An antibody Fv against an Erythrobacter phasin domain

The binder covers a mostly helical surface of a phasin domain-containing protein from an unclassified Erythrobacter. Leucines, alanines and other small residues make up much of the patch, with charged and polar side chains set among them. Every structure and binding effect described here is computed, and none has been measured.

Target: MSALPPDDMRRLRQSAFAARHPIDSMIERWQAIAANSANVAKLAGLKDATSLHHPDAFVAALDQASEWQRELAWQGVEDIEALVQSGMAALDVLHARGQDPQVPAIALWRELDAAQRSVMTMLEAL

Starting Fv: VH: QVQLQQSGGGLVQPGGSMKIFCAASGFNFSNHGMDWVRQSPEKGLEWVAEIFPAWLGSETYYAESVKGRFTITRDDSKSRMSLQMNSLRAEDTGIYYCSGPVNFATYWGQGTTVTVSS VL: DIQLTQTPLSLPVSLGDQASISCRSSQSLEGFVFWIWLHWYLQKPGQSPKLLIYKADNKASGVPDRFSGSGSGTDFTLKISSVEAEDLGVYFCSQFYKEWTFGGGTKLEIK

Modelled complex:
Amino acid sequence: MSALPPDDMRRLRQSAFAARHPIDSMIERWQAIAANSANVAKLAGLKDATSLHHPDAFVAALDQASEWQRELAWQGVEDIEALVQSGMAALDVLHARGQDPQVPAIALWRELDAAQRSVMTMLEAL
Amino acid sequence: QVQLQQSGGGLVQPGGSMKIFCAASGFNFSNHGMDWVRQSPEKGLEWVAEIFPAWLGSETYYAESVKGRFTITRDDSKSRMSLQMNSLRAEDTGIYYCSGPVNFATYWGQGTTVTVSS
Amino acid sequence: DIQLTQTPLSLPVSLGDQASISCRSSQSLEGFVFWIWLHWYLQKPGQSPKLLIYKADNKASGVPDRFSGSGSGTDFTLKISSVEAEDLGVYFCSQFYKEWTFGGGTKLEIK
Repeated sequence: MSALPPDDMRRLRQSAFAARHPIDSMIERWQAIAANSANVAKLAGLKDATSLHHPDAFVAALDQASEWQRELAWQGVEDIEALVQSGMAALDVLHARGQDPQVPAIALWRELDAAQRSVMTMLEAL
Repeated sequence: QVQLQQSGGGLVQPGGSMKIFCAASGFNFSNHGMDWVRQSPEKGLEWVAEIFPAWLGSETYYAESVKGRFTITRDDSKSRMSLQMNSLRAEDTGIYYCSGPVNFATYWGQGTTVTVSS
Repeated sequence: DIQLTQTPLSLPVSLGDQASISCRSSQSLEGFVFWIWLHWYLQKPGQSPKLLIYKADNKASGVPDRFSGSGSGTDFTLKISSVEAEDLGVYFCSQFYKEWTFGGGTKLEIK
């Protein structure tokens, strides 16, 4: 595991965004989203879980982003976390009601992957 | 700030019909399943109906006591769900809450009173 | 249906007392995704329920530190370390492992 580039983290920590939001917590939450997406992919029977977005790429994108993009990414992380929680709950409810959770796990994985890609695309827009 | 704002309700005769509404703001409504729960002095809190998000086909589920009489629907473009209640009985009297997301019920509406009486 | 049994039904306290409420489930509430689907709510008079504790032991946003949840399997407990006046009301446990069901409630009230 390589360390994050020092210049990326220094600028980000000095930003107005960092004064309002706990940056290191945001990075940890992004990592947790990626881990939960991989677990959903496993429940879905997907062999190659290529939806994982590396935290280094996320930090680099945040560092290069405008303050407006950073605020949108913060909201995106919150929205994806909510989707993980309610989506996992729905899998559990359906399983308890006797349904095979694999089909809804595929649907959840697609939603999570699309949401993560949307945040990255937004951060990387000029 | 998350809000679930309810509307509708009131007095209705047995056998009648009524529709109640729940409008959501402050979160991504379309991603989440939602529920109706009712409360009466006799039965306490009682789950009524549930609608799953569109990514799960907007599937609906009903308590046995209301199946065939009640219909839950959602309009994600308006962040709103509704409960159509037909063939109402005295036993349906109570305060109806919308609640979500499914399983957590983090958010609750303010409640809508439905009274079924002659 | 999964039955939830709360004890006690009424809990008279003095302000500053510790309070403890029990919820017992007719079956395990650990789900397929290894989460425990037991939640605690407070309903004050004239208000809708508010989430206090989710997944047995996690405090909901804005819930004071004096509230804590514990338990696993079929036996769960809500504790209030030092009761304040704003804590008075009816406490419900609920499970959403299958059809959503609720405990009968525990009324926390002043002696």

Binder residues are marked HC (heavy chain) or LC (light chain), and unmarked residues belong to the target. Numbering runs sequentially along each chain.

1. HC N31L + HC H32V + LC F32R is predicted to bind far more weakly than the start. Originally, HC Asn31 rests on Leu83, HC His32 meets Ala82 and hydrogen-bonds to Ser86, and LC Phe32 lies against Leu43, His95 and Pro101. Valine cannot supply that hydrogen bond, and arginine may suit the phenyl ring's surroundings poorly. The variant cannot be placed reliably on the target, so these remain inferences.

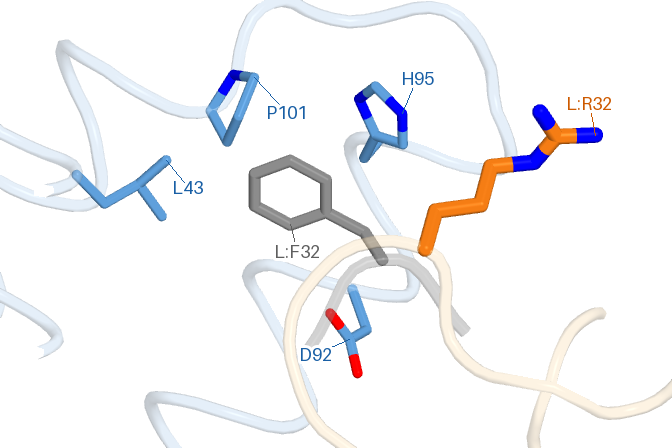
LC F32R near Leu43, Asp92, His95 and Pro101, with the old side chain gray, the new one orange and target residues blue. Dashes in these pictures mark polar contacts in a single prediction; the text goes by what most predictions agree on, which may be fewer bonds.

2. With HC W55F + LC E99Y, the prediction is tighter binding. In CDR-H2, the smaller HC Phe55 loses Gly87 but keeps Leu83, Ala107, Leu108 and Glu111. In CDR-L3, LC Glu99 has no lasting contact, whereas tyrosine lies against Arg97, which LC Lys98 now reaches too. Aromatic rings pair well with arginine, a plausible source of the gain, though either swap could contribute. Both carry forward.

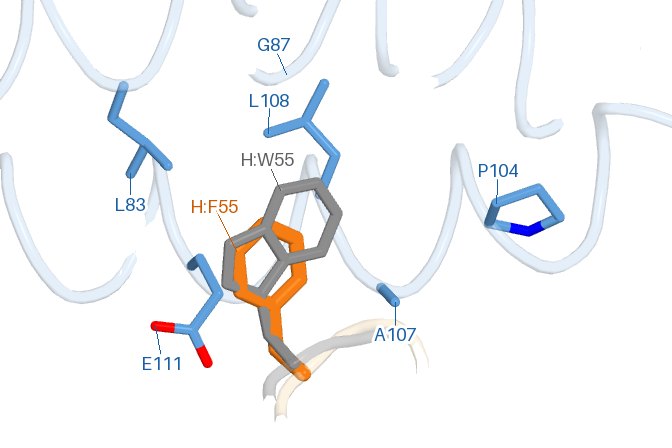
HC W55F beside Leu83, Gly87, Pro104, Ala107, Leu108 and Glu111.

3. HC N31E + LC Y99W leaves predicted binding about level with the best design so far. HC Glu31 keeps the Leu83 contact but brings a negative charge close to Glu111. LC Trp99 meets Arg97 as tyrosine does, so the larger ring finds no new partner. Neither swap is kept.

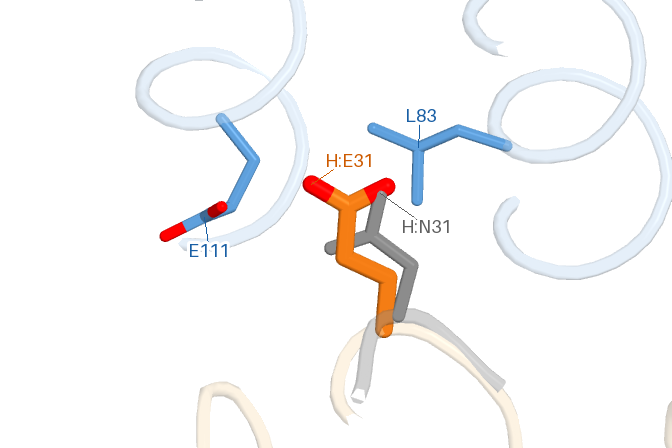
HC N31E with Leu83 and Glu111.

4. HC F104G + LC F32A + LC F34G is predicted to bind much more weakly and is dropped. HC position 104, in CDR-H3, loses Gln85 and Ala89. In CDR-L1, LC Ala32 retains the backbone hydrogen bond to Asp92 but gives up Leu43, His95 and Pro101, while LC position 34 has no stable contact either way. LC Val33 and LC Lys98 also lose backbone bonds. Lost aromatic packing is a likely cause, but this round cannot say which ring matters.

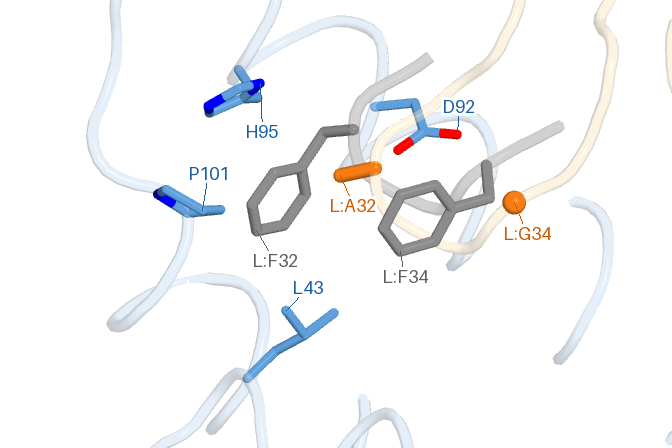
LC F32A + LC F34G near Leu43, Asp92, His95 and Pro101.

5. HC N31H + HC L56F is predicted to bind more tightly, and both swaps stay. HC His31 simply inherits the Leu83 contact. HC Leu56 touches only Pro104, whereas phenylalanine also reaches Ala90, Leu91, Leu94 and Leu108, and HC Pro101 now meets Ser86. Fuller coverage of this hydrophobic patch is the natural reading, although the swaps are not tested separately.

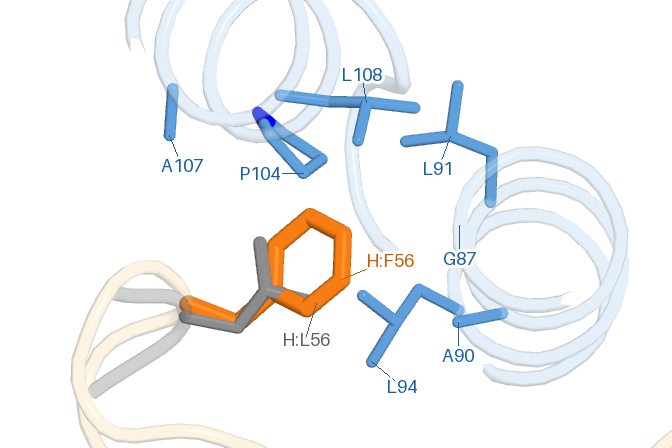
HC L56F among Gly87, Ala90, Leu91, Leu94, Pro104, Ala107 and Leu108.

6. Weaker binding is predicted for HC H32Q + LC F96I, so the round 5 design stands. HC Gln32 still hydrogen-bonds to Ser86 but lacks the histidine ring's packing against Ala82 and Ser86. LC position 96, already marginal, goes from grazing Val93 and Arg97 to grazing only Val93. HC Phe56 also loses Leu91. New hydrogen bonds elsewhere, including one from HC His31 to Glu111, apparently do not compensate.

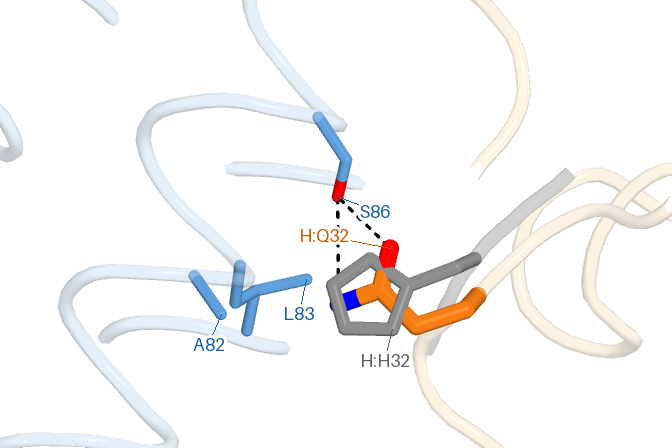
HC H32Q beside Ala82, Leu83 and Ser86.

7. HC F52L + HC F55I + LC Y97I is also predicted to bind more weakly and is discarded. HC Leu52 holds Leu94 but loses Ala90 and Val93, and HC Ile55 keeps Leu108 and Glu111 but loses Leu83 and Ala107. LC Ile97 only skims Ala96, where tyrosine sits firmly. Hydrophobicity alone seems insufficient, with the branched chains covering less than the rings.

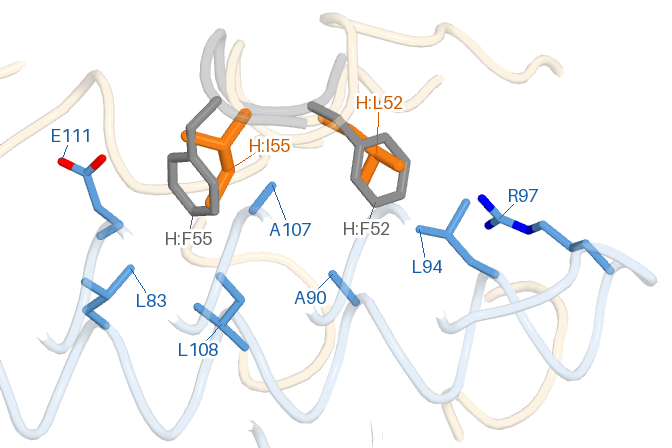
HC F55I + HC F52L with Leu83, Ala90, Leu94, Arg97, Ala107, Leu108 and Glu111.

8. HC F55Y + LC K98N makes little difference to predicted binding and is not adopted. HC Tyr55 has the same partners as phenylalanine, and its hydroxyl gains no hydrogen bond to the target. LC Asn98 trades a backbone bond to Arg97 for contact with Ala96. HC position 55 appears to accept either ring.

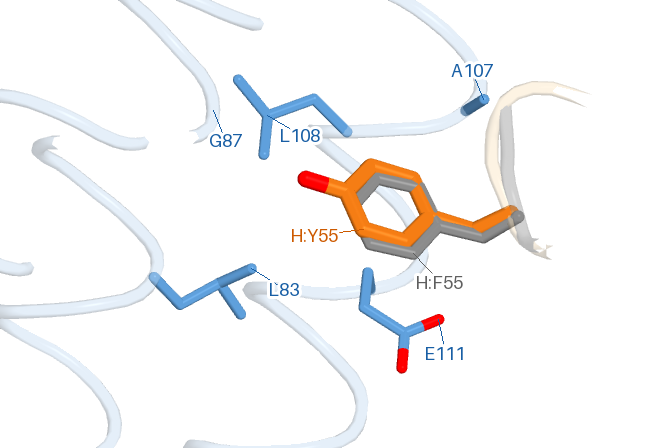
HC F55Y against Leu83, Gly87, Ala107, Leu108 and Glu111.

9. For HC F56I + HC V102D, binding is predicted to be weaker, and both swaps are dropped. HC Ile56 merely brushes Ala90 and Pro104, abandoning Leu91, Leu94 and Leu108. HC Val102 only grazes Ala89, whereas aspartate hydrogen-bonds to Ser86. The thinner hydrophobic contact fits round 5, but the cost of taking a carboxylate out of water could also contribute.

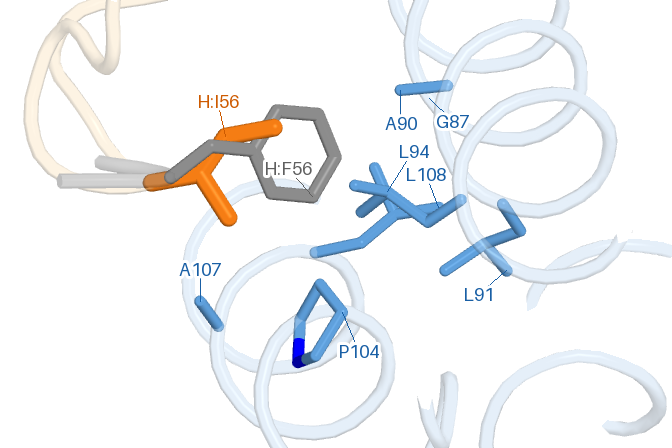
HC F56I facing Gly87, Ala90, Leu91, Leu94, Pro104, Ala107 and Leu108.

10. LC V33S + LC F96Y is predicted to bind about as well as the best design so far, which stays in place. LC Ser33 keeps the backbone bond to Asp92 and adds another through its hydroxyl, but loses valine's contact with His95, perhaps an even trade. LC Tyr96 remains as peripheral to Val93 and Arg97 as phenylalanine.

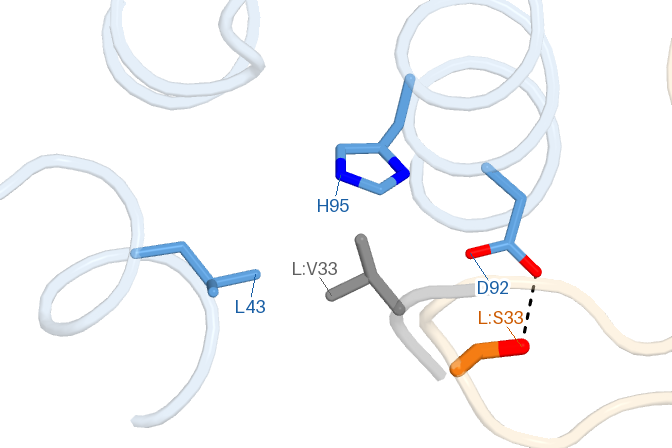
LC V33S near Leu43, Asp92 and His95.

11. HC F104G + LC F34G leaves predicted binding essentially unchanged and is not kept. HC position 104 loses Gln85 and Ala89. LC position 34, which in the best design so far touches Leu43, Met88, Leu91 and Asp92, loses them all. LC Phe32 and LC Val33 pick up Leu43 and Met88 respectively, which may compensate. This points to LC F32A as the damaging swap in round 4, although the background differs and the losses may compound.

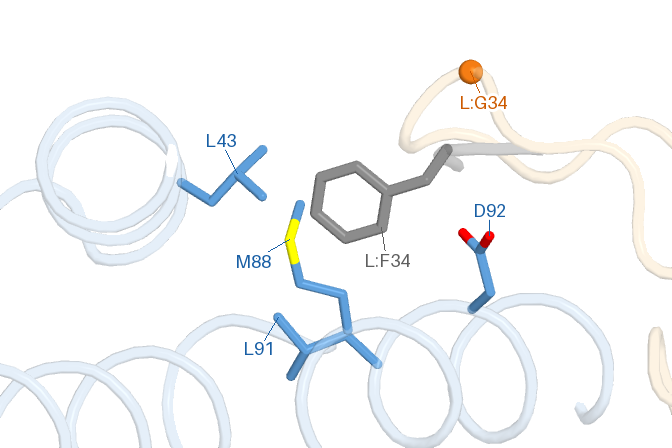
LC F34G with Leu43, Met88, Leu91 and Asp92.

12. HC S30R + HC P101A + LC W37R is predicted to bind more tightly, and all three carry forward. HC Ser30 in CDR-H1 has no regular partner, but arginine forms a salt bridge with Glu111. In the framework, LC Arg37 replaces tryptophan's hydrogen bond to Asp92 with a salt bridge, giving up Ala89. HC Ala101 has less contact with Ser86 than proline does. Charge pairing probably outweighs the lost packing, though no single swap can be credited.

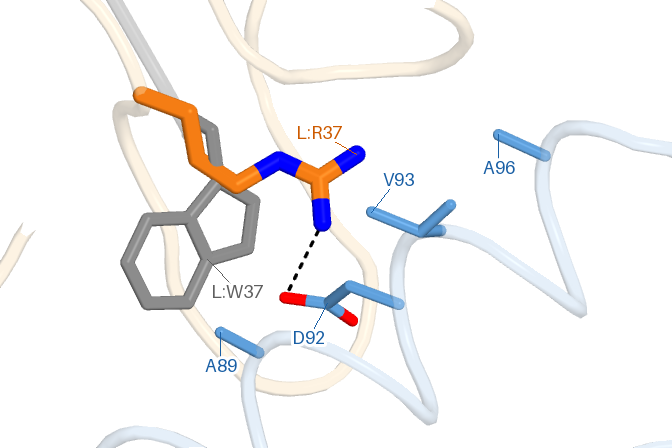
LC W37R beside Ala89, Asp92, Val93 and Ala96.

13. Predicted binding hardly moves with HC N103S + LC K98R, and neither is retained. HC Ser103 settles against Ala82, which asparagine only brushes. LC Arg98 keeps lysine's contacts with Ala96 and Arg97 and adds a hydrogen bond to the Ala96 backbone. Meanwhile, LC Trp35 takes over contacts with Met88 and Ala89 from its neighbours, so the interface seems mainly to be rearranged.

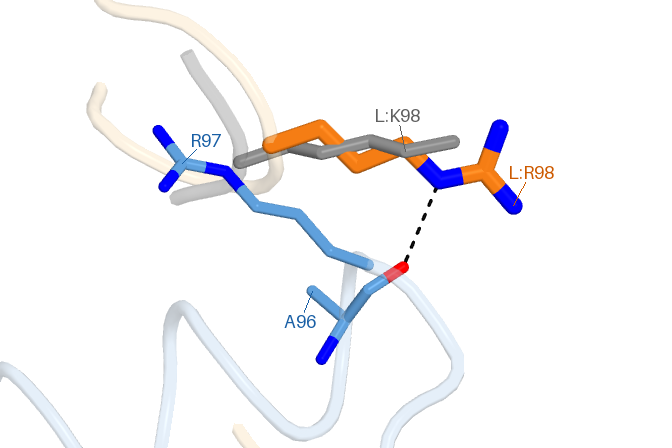
LC K98R with Ala96 and Arg97.

14. LC V33S + LC Y97K is predicted to bind much like the best design so far and is set aside. LC Ser33 again gains a hydrogen bond to Asp92, this time losing packing against Met88 and Asp92. LC Lys97 loosens tyrosine's contact with Ala96 and forms no salt bridge with nearby Asp92. Any gains and losses appear to cancel.

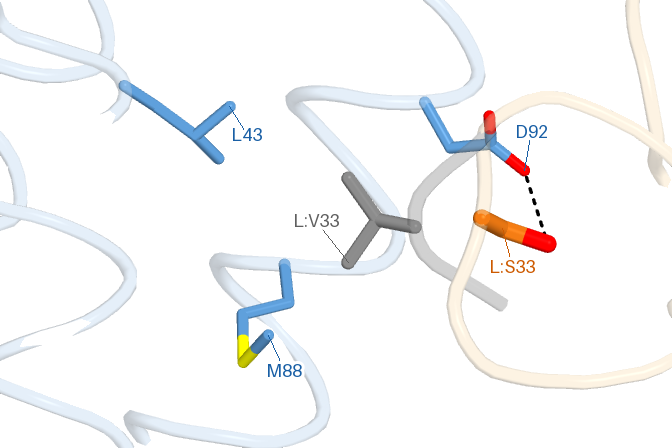
LC V33S near Leu43, Met88 and Asp92.

The best design overall comes from round 12 and carries HC S30R + HC N31H + HC W55F + HC L56F + HC P101A + LC W37R + LC E99Y. It is predicted to bind far more tightly than the start, with a confidently modelled interface.

Final Fv: VH: QVQLQQSGGGLVQPGGSMKIFCAASGFNFRHHGMDWVRQSPEKGLEWVAEIFPAFFGSETYYAESVKGRFTITRDDSKSRMSLQMNSLRAEDTGIYYCSGAVNFATYWGQGTTVTVSS VL: DIQLTQTPLSLPVSLGDQASISCRSSQSLEGFVFWIRLHWYLQKPGQSPKLLIYKADNKASGVPDRFSGSGSGTDFTLKISSVEAEDLGVYFCSQFYKYWTFGGGTKLEIK

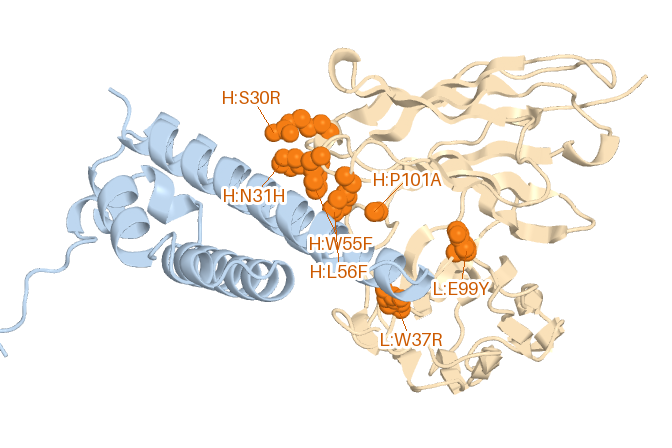
The whole final complex, with the target pale blue, the binder pale orange and side chains that differ from the start as orange spheres.

The predictions favor aromatic rings at HC positions 52, 55 and 56, covering the hydrophobic surface formed by Leu83, Ala90, Leu91, Leu94, Pro104, Ala107 and Leu108. They also favor phenylalanine at LC position 32, against Leu43, His95 and Pro101, and histidine at HC position 32, which both packs and hydrogen-bonds at Ser86.

Around these, the favored design matches the target's charges: HC Arg30 pairs with Glu111, LC Arg37 with Asp92, and HC Glu50 with Arg97, which is also flanked by HC Tyr61 and LC Tyr99. HC positions 31, 103 and 104 and LC positions 33, 34 and 98 look more tolerant.

The swaps to avoid are branched aliphatics in place of the CDR-H2 rings, and replacements for LC Phe32 or HC His32. An extra hydrogen bond offers little predicted benefit when it costs packing. Since every round combines swaps, these preferences for individual positions remain inferences.